Tuning a minibinder against an Anaerococcus helix-turn-helix protein

The target, a DNA-binding helix-turn-helix protein from Anaerococcus: MKDRIKKIRKTLGLSGEKFGENIGLKRSSISQLETGTNNPTDQVIKSICLAYNVNENWLRTGNGEMFIETKDSFLDSISKQFNLEELDVKILESYIDLPPEKRQVIKDYLKSLNK

The starting design, a 76-residue minibinder: MSKAIKAIRILTLLFFYLDALDGTKSNEELLKAAKEYKKYLKKRKEKEKDNPEAVKDYDKLIFLVNRLIAFLKANQ

Backbone model:
């Protein structure tokens, strides 16, 4: 379990301090979890899974995928990261149902704006 | 980061994510493109390193790209 906790943090590009901040733990507590000095409680495991969209079964057992990746989990993550209002989220939702060819047209336009 | 630029980059990530979930493009193609976009975001972050608000926004985008890359690697 300790190696999977560290893998979550490293994959997300977070410091121990930033990782702990979102789950109410100090940097030293994260270090103790990652070294195996302390075992995470069920509450800590659930907090990690909720904060970072982690698959609890994977975190506990290594089985399955590390992250829960659905359309809803992605929208939730963007909304939280950028503090989006309900109207902004509804606008993003309108793009989810676009057929792939229409999405490609918009992607090509966005690529020209990202330069 | 301006509201318009932020929206463009968020929408770009949304479409990467939808392509990954729909299986309409190969994971190899998407992984290459996602890594290129991550590199672009890091370059933009460095150019705006003296703007703390922009740095925070780029870190949020990079966080989401890192998650996408991990998903693509796991499903290769």
């Amino acid at each position: 379990m300790k190696d999977r906790i560290k893998k979550i943090r490293k994959t997300l590009g977070l410091s121990g301090e930033k990782f702990g901040e979102n789950i109410g733990l100090k940097r030293s507590s994260i270090s103790q979890l990652e070294t195996g000095t302390n075992n995470p409680t069920d509450q800590v495991i659930k907090s990690i899974c909720l904060a970072y969209n982690v698959n609890e079964n994977w975190l506990r057992t290594g089985n399955g995928e590390m992250f829960i990746e659905t359309k809803d989990s992605f929208l939730d993550s963007i909304s939280k990261q950028f503090n989006l209002e309900e109207l902004d989220v509804k606008i993003l939702e309108s793009y989810i149902d676009l057929p792939p060819e229409k999405r490609q047209v918009i992607k090509d336009y966005l690529k020209s704006l990202n330069k | 980061m301006s509201k318009a630029i932020k929206a463009i980059r968020i929408l770009t990530l949304l479409f990467f994510y939808l392509d990954a979930l729909d299986g309409t493009k190969s994971n190899e193609e998407l992984l290459k493109a996602a890594k290129e976009y991550k590199k672009y975001l890091k370059k933009r972050k460095e150019k705006e390193k003296d703007n703390p608000e922009a740095v925070k926004d780029y870190d949020k985008l990079i966080f989401l790209v890192n998650r996408l890359i991990a998903f693509l690697k796991a499903n290769q």

The binder meets the target with its first and third helices. Helix 1 lies along a largely hydrophobic surface that includes the target's Phe74, Ile78, Leu92 and Tyr95, bordered by Glu69, Lys71, Arg103 and Lys107. Helix 3 reaches the target's Leu12, Phe67, Gln81 and Phe82. All structures and binding effects here are computed estimates, still awaiting experimental confirmation. Each trial alters the baseline, the best design so far.

1. The binder's Asp22 forms a salt bridge with the target's Arg103. Is D22W worth pursuing for binding? No, it is predicted to bind worse, and the baseline stays. The complex cannot be placed reliably. Tryptophan is bulky and uncharged, probably a poor substitute for an acid beside arginine.

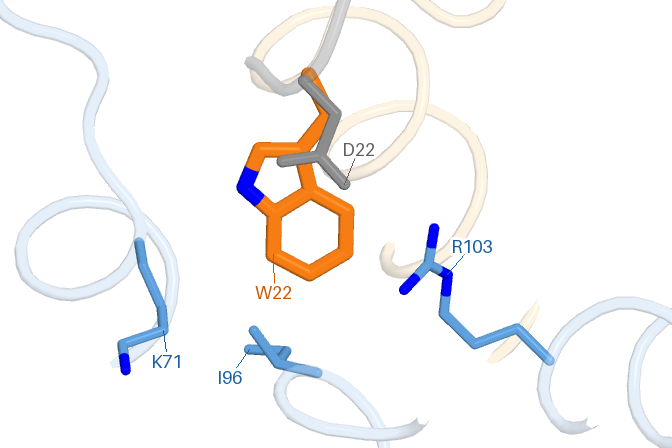
D22W near the target's Lys71, Ile96 and Arg103, with the old side chain gray, the new one orange and target residues blue. Throughout, dashed lines are the polar contacts of just the one model drawn; the text goes by what most predictions agree on, which may be fewer bonds.

2. The binder's Ile8 rests against the target's Leu110 and Leu113, while its Asn75 has no lasting contact. Does I8V/N75F improve binding? No, predicted binding is worse, and the pair is dropped. The binding arrangement becomes uncertain. Valine may cover the leucines less well, but the added phenylalanine could also be responsible.

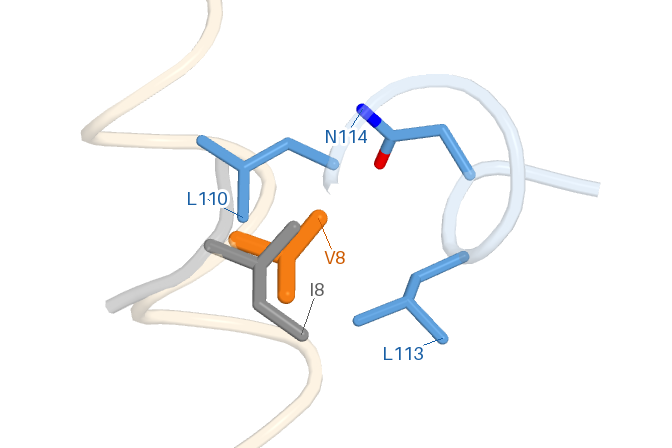
I8V beside the target's Leu110, Leu113 and Asn114.

3. The binder's Leu11 touches the target's Tyr95, and its Phe63 sits among the target's Leu12, Leu14, Tyr52 and Gln81. Does L11Y/F63M retain less affinity than the baseline? No, it is predicted to hold more, and becomes the baseline. Tyr11 reaches the target's Leu92 and Leu110 as well as Tyr95, while Met63 keeps the same neighbors. The binder's Asp22 gains a salt bridge to the target's Lys71, although its Tyr17 loses hydrogen bonds to Glu69 and Thr70 opposite. Wider coverage by the ring may help, as may methionine's flexibility; the trial cannot separate them.

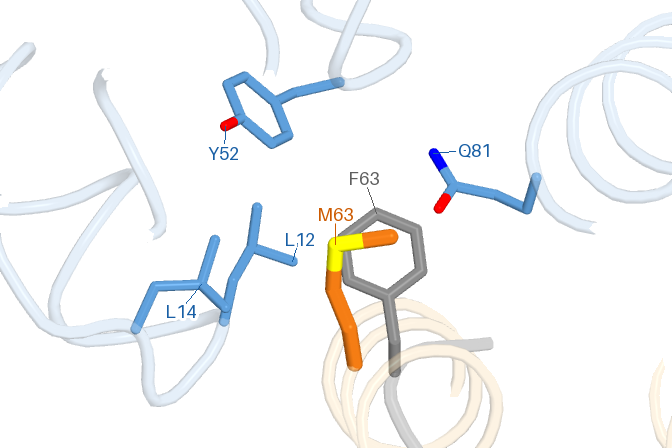
F63M among the target's Leu12, Leu14, Tyr52 and Gln81.

4. The binder's Met63 occupies that same patch, and its Asn66 hydrogen-bonds to the backbone of the target's Leu12. Is M63K/N66D worth pursuing? No, it is expected to bind far worse and is set aside. No dependable complex emerges. Lysine brings charge to a mostly nonpolar patch, and aspartate cannot donate a hydrogen bond as asparagine can; either might be costly.

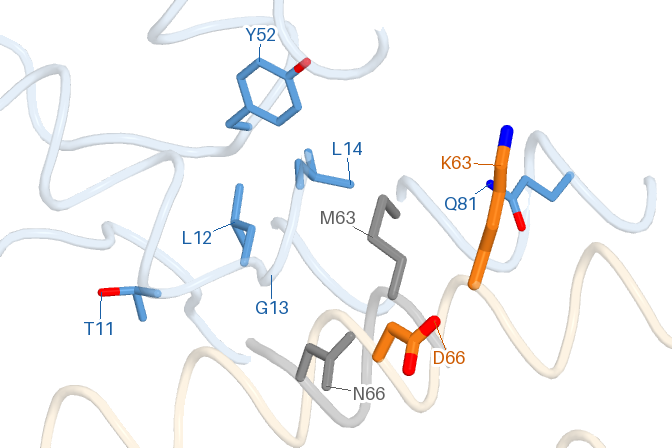
M63K/N66D near the target's Leu12, Leu14, Tyr52 and Gln81.

5. The binder's Ile10 contacts the target's Ile78 and Phe82, and its Asp22 pairs with the target's Lys71 and Arg103. Does I10K/D22G improve binding? No, modelled binding is far worse, so the baseline stands. The binder shifts, neither new residue holds a contact, and its Leu13 and Leu14 leave the target's Phe74. Removing a hydrophobic contact and the salt bridges together probably loosens helix 1.

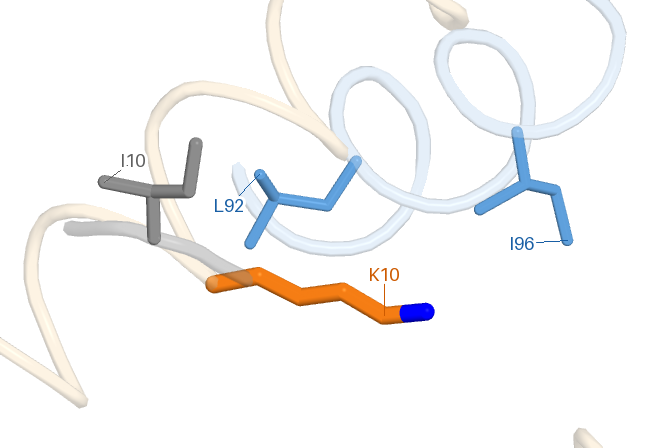
I10K near the target's Leu92 and Ile96, with the old binder laid onto the new pose.

6. The binder's Tyr17 lies against the target's Glu69 and Phe74, and its Asp19 pairs with the target's Lys107. Does Y17K/D19Y retain less affinity? Yes, far less by prediction, and it is discarded. Its placement is unreliable. Lysine could in principle pair with the glutamate, but the variant gives up both an aromatic contact and a salt bridge, and the cause is unresolved.

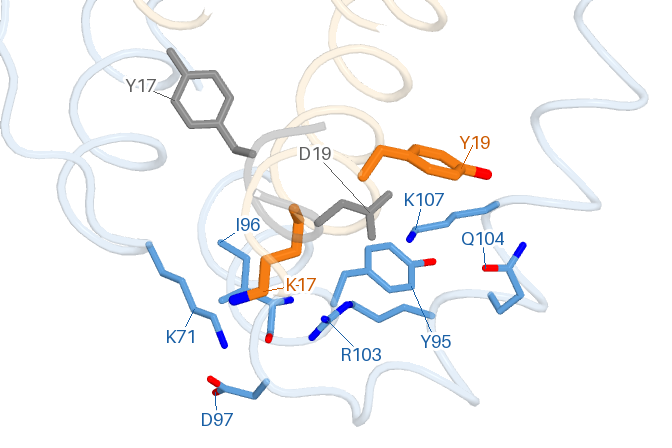
Y17K/D19Y laid onto the earlier design's pose, near the target's Lys71, Arg103 and Lys107.

7. The binder's Phe15 nestles against the target's Arg103, Ile106, Lys107 and Leu110, and its Phe71 against the target's Glu69. Is F15R/F71E worth pursuing? No, it is predicted to bind far worse, and both rings stay. The modelled complex is doubtful. Each change would put a charge beside a like charge, so repulsion and lost packing are both plausible causes.

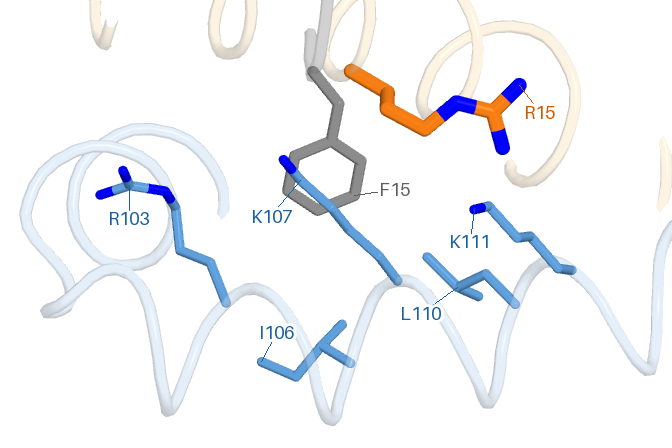
F15R beside the target's Arg103, Ile106, Lys107 and Leu110.

8. The binder's Leu18 touches the target's Lys71, Ile96 and Arg103. Its Arg67 lies by the target's Leu12, Asn53 and Phe67, with a salt bridge to Glu69 and a hydrogen bond to Ser77. Does L18I/R67M improve binding? No, computed binding is far worse, and neither change is kept. No clear docking results. Methionine cannot replace arginine's polar bonds, though isoleucine's different branching may also matter.

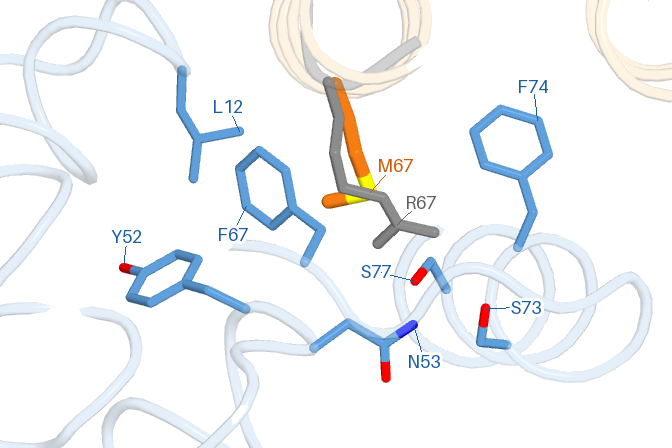
R67M near the target's Leu12, Asn53, Phe67 and Ser77.

9. The binder's Asp22 bridges the target's Lys71 and Arg103. Does D22E retain less affinity? No, it is predicted to hold more, and becomes the baseline. Glu22 keeps both salt bridges and also lies against that lysine, while the binder's Ile8 and Phe15 lose touch with the target's Leu113 and Ile106, respectively. The extra methylene likely lets the acid reach its partners more comfortably.

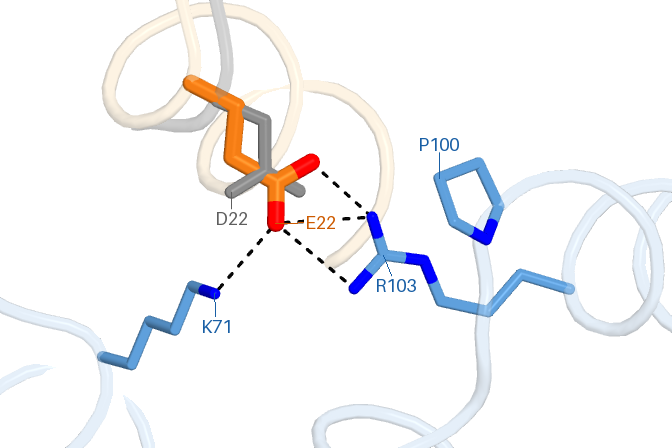
D22E with the target's Lys71, Pro100 and Arg103.

10. The binder's Asp19 now only grazes the target's Lys107. Is D19E worth pursuing? No, it is expected to bind worse, so aspartate stays. Glu19 does form a salt bridge with that lysine, so the contacts do not explain the loss. An added ion pair is no guarantee of a better design.

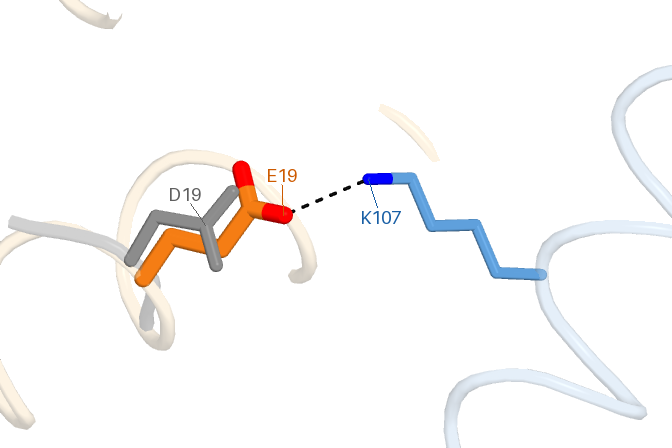
D19E beside the target's Lys107.

11. The binder's Ile10 touches the target's Ile78 and Phe82, and its Arg67 bonds to the target's Glu69 and Ser77. Does I10M/R67Y improve binding? No, predicted binding is far worse, and the baseline holds. The partners have no well-defined fit. Losing arginine's charge is again a suspect, although the methionine's effect is unknown.

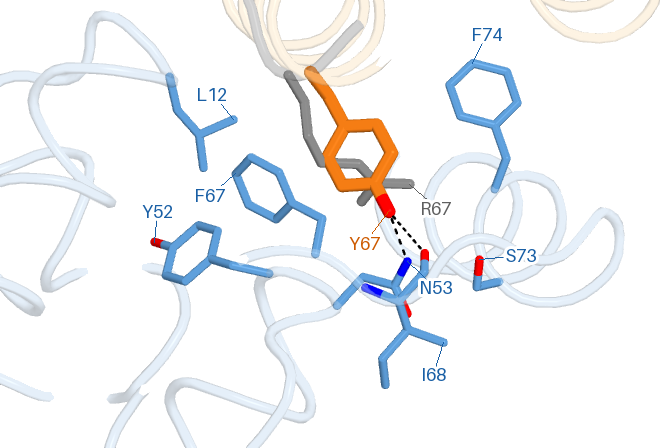
R67Y near the target's Leu12, Tyr52, Asn53 and Phe67.

12. The binder's Ala74 just brushes the target's Glu65. Does A74Y retain less affinity? Yes, far less in the prediction, and alanine stays. Tyrosine makes no more than the same glancing contact. The binder's Lys25 comes near the target's Lys107, a possible repulsion, but the contacts hardly account for so large a loss.

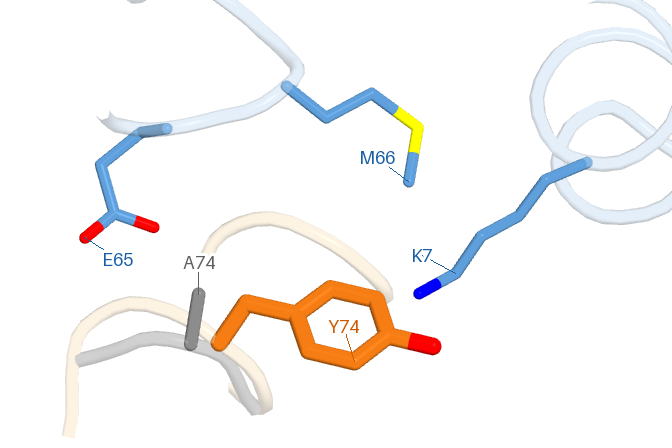
A74Y near the target's Lys7, Glu65 and Met66.

13. The binder's Leu61 leans on the target's Phe82, and its Arg67 still bonds to the target's Glu69 and Ser77. Is L61A/R67V worth pursuing? No, it is predicted to bind far worse and is dropped. The binding mode is unresolved. Both side chains shrink, probably sacrificing nonpolar contact at one position and polar bonds at the other.

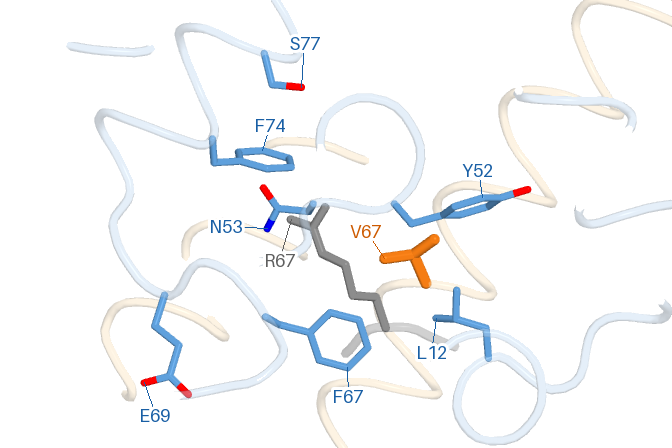
R67V near the target's Leu12, Phe67, Glu69 and Ser77.

14. The binder's Tyr17 contacts the target's Glu69 and Phe74, and its Leu64 touches the target's Ile78. Does Y17R/L64F improve binding? Yes, by prediction, and it becomes the baseline. Arg17 forms a salt bridge with the glutamate while staying against the phenylalanine. Phe64 spreads across the target's Phe74, Ser77, Ile78, Gln81 and Phe82. The binder's Arg67 gains hydrogen bonds to the target's backbone at Tyr52, Asn53 and Ile68, though some packing is lost elsewhere. Charge pairing and a better-filled surface could both contribute.

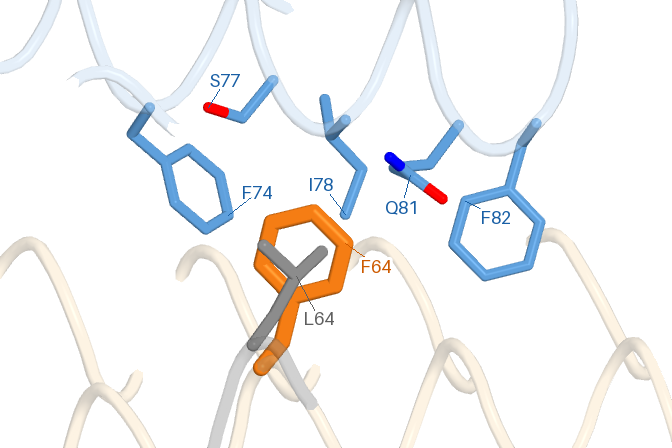
L64F against the target's Phe74, Ser77, Ile78, Gln81 and Phe82.

15. The binder's Lys6 lies against the target's Phe82. Does K6R retain less affinity? No, predicted affinity is about the same, and lysine stays. Arginine touches the same ring, suggesting that either long, basic side chain serves.

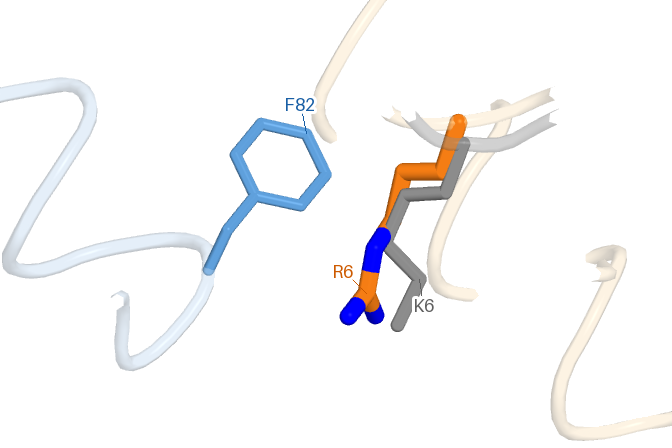
K6R beside the target's Phe82.

16. The binder's Ile8 now touches the target's Asn114, and its Leu14 meets the target's Phe74, Tyr95 and Ile96. Is I8T/L14F worth pursuing? No, it is expected to bind far worse, so the baseline remains. Thr8 contacts the target's Leu110 and Leu113, and Phe14 adds the target's Leu75 and Leu92, while the binder's Leu13 leaves the target's Phe74. The ring may crowd the site, or threonine may weaken the helix; the contacts alone do not explain the drop.

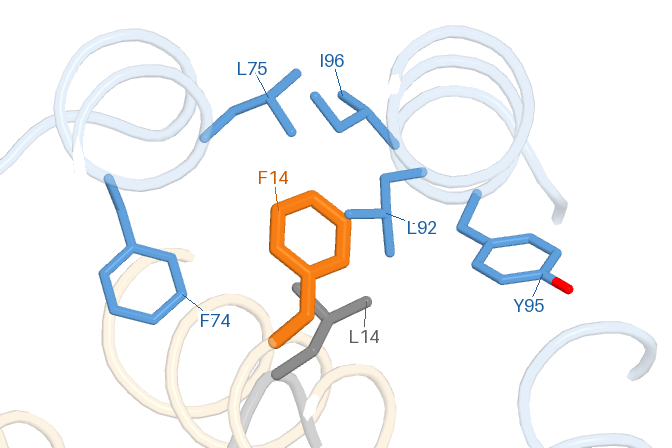
L14F among the target's Phe74, Leu75, Leu92, Tyr95 and Ile96.

17. The binder's Leu61 touches the target's Phe82, and its Phe64 spans the target's helix from Phe74 to Phe82. Does L61F/F64L improve binding? No, computed binding is far worse, and the swap is discarded. Phe61 finds no new partner, and Leu64 only skims the target's Ser77, Ile78 and Phe82. The ring seems more useful at 64, although neither change is tested alone.

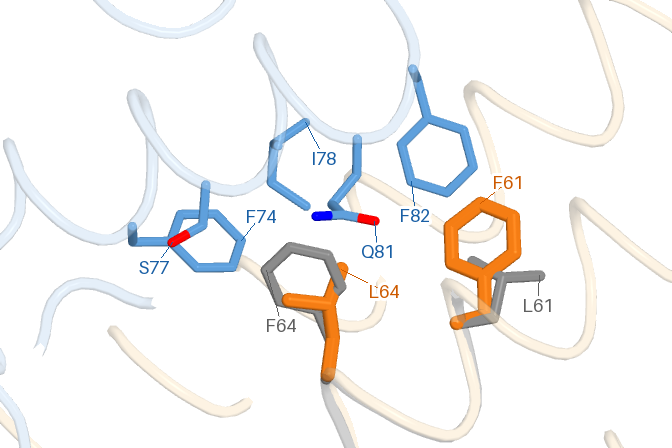
L61F/F64L beside the target's Phe74, Ser77, Ile78, Gln81 and Phe82.

18. The binder's Arg17 pairs with the target's Glu69 and touches Phe74, and its Met63 meets the target's Leu12, Leu14 and Gln81. Does R17I/M63L retain less affinity? Yes, far less is predicted, and both changes are dropped. The binder has no trustworthy placement. Isoleucine cannot form the salt bridge, and branched leucine may fit less readily than methionine.

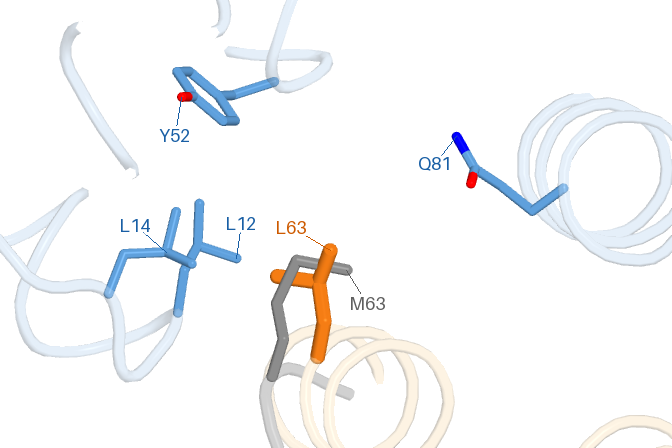
M63L near the target's Leu12, Leu14, Tyr52 and Gln81.

19. The binder's Leu72 makes no persistent contact with the target. Is L72A worth pursuing? No, it is predicted to bind far worse, and leucine stays. The complex becomes uncertain. Interface contacts offer no explanation; perhaps the leucine supports the binder's own fold.

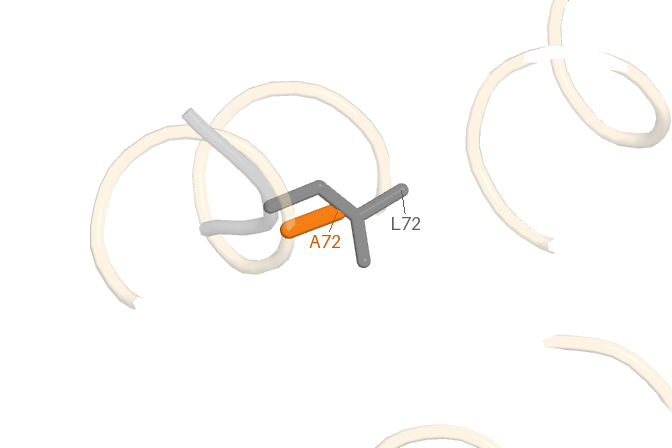
L72A, with no target residue close enough to be drawn.

The best design comes from trial 14 and carries L11Y/Y17R/D22E/F63M/L64F. It is predicted to bind far better than the start, with a confidently modelled interface.

Its sequence: MSKAIKAIRIYTLLFFRLDALEGTKSNEELLKAAKEYKKYLKKRKEKEKDNPEAVKDYDKLIMFVNRLIAFLKANQ

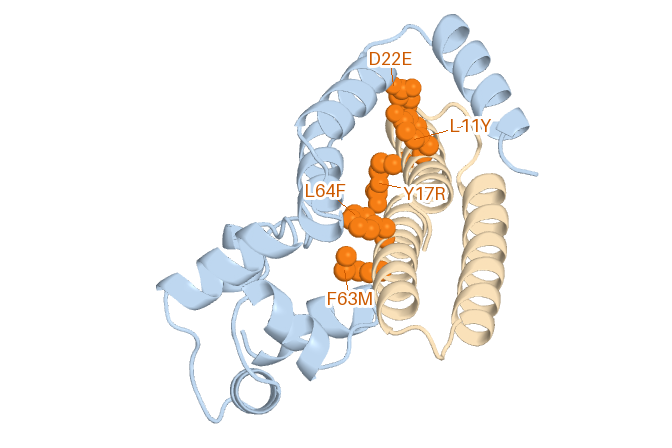
The whole final complex, with the target pale blue, the binder pale orange and side chains that differ from the start as orange spheres.

What does this target want? The predictions favor a hydrophobic face on helix 1, with the binder's Ile10, Tyr11, Leu13, Leu14, Phe15 and Leu18 covering the target's surface around Phe74, Ile78, Leu92, Tyr95 and Ile96. On helix 3, they favor an aromatic ring at 64 against the target's Phe74 and Phe82, and flexible methionine at 63 against its Leu12 and Leu14.

Around that core they favor matched charges: the binder's Glu22 facing the target's Lys71 and Arg103, and its Arg17 and Arg67 facing the target's Glu69. The evidence is most direct for Glu22, since the other retained changes arrive in pairs, as does every replacement of Arg67.

The predictions discourage putting charge at the binder's positions 10, 15 or 63, removing the acid at 22 or the arginine at 67, adding bulk at 74, and trimming Leu72. They also caution against judging by contacts alone, since a variant can gain them and still be predicted to bind worse.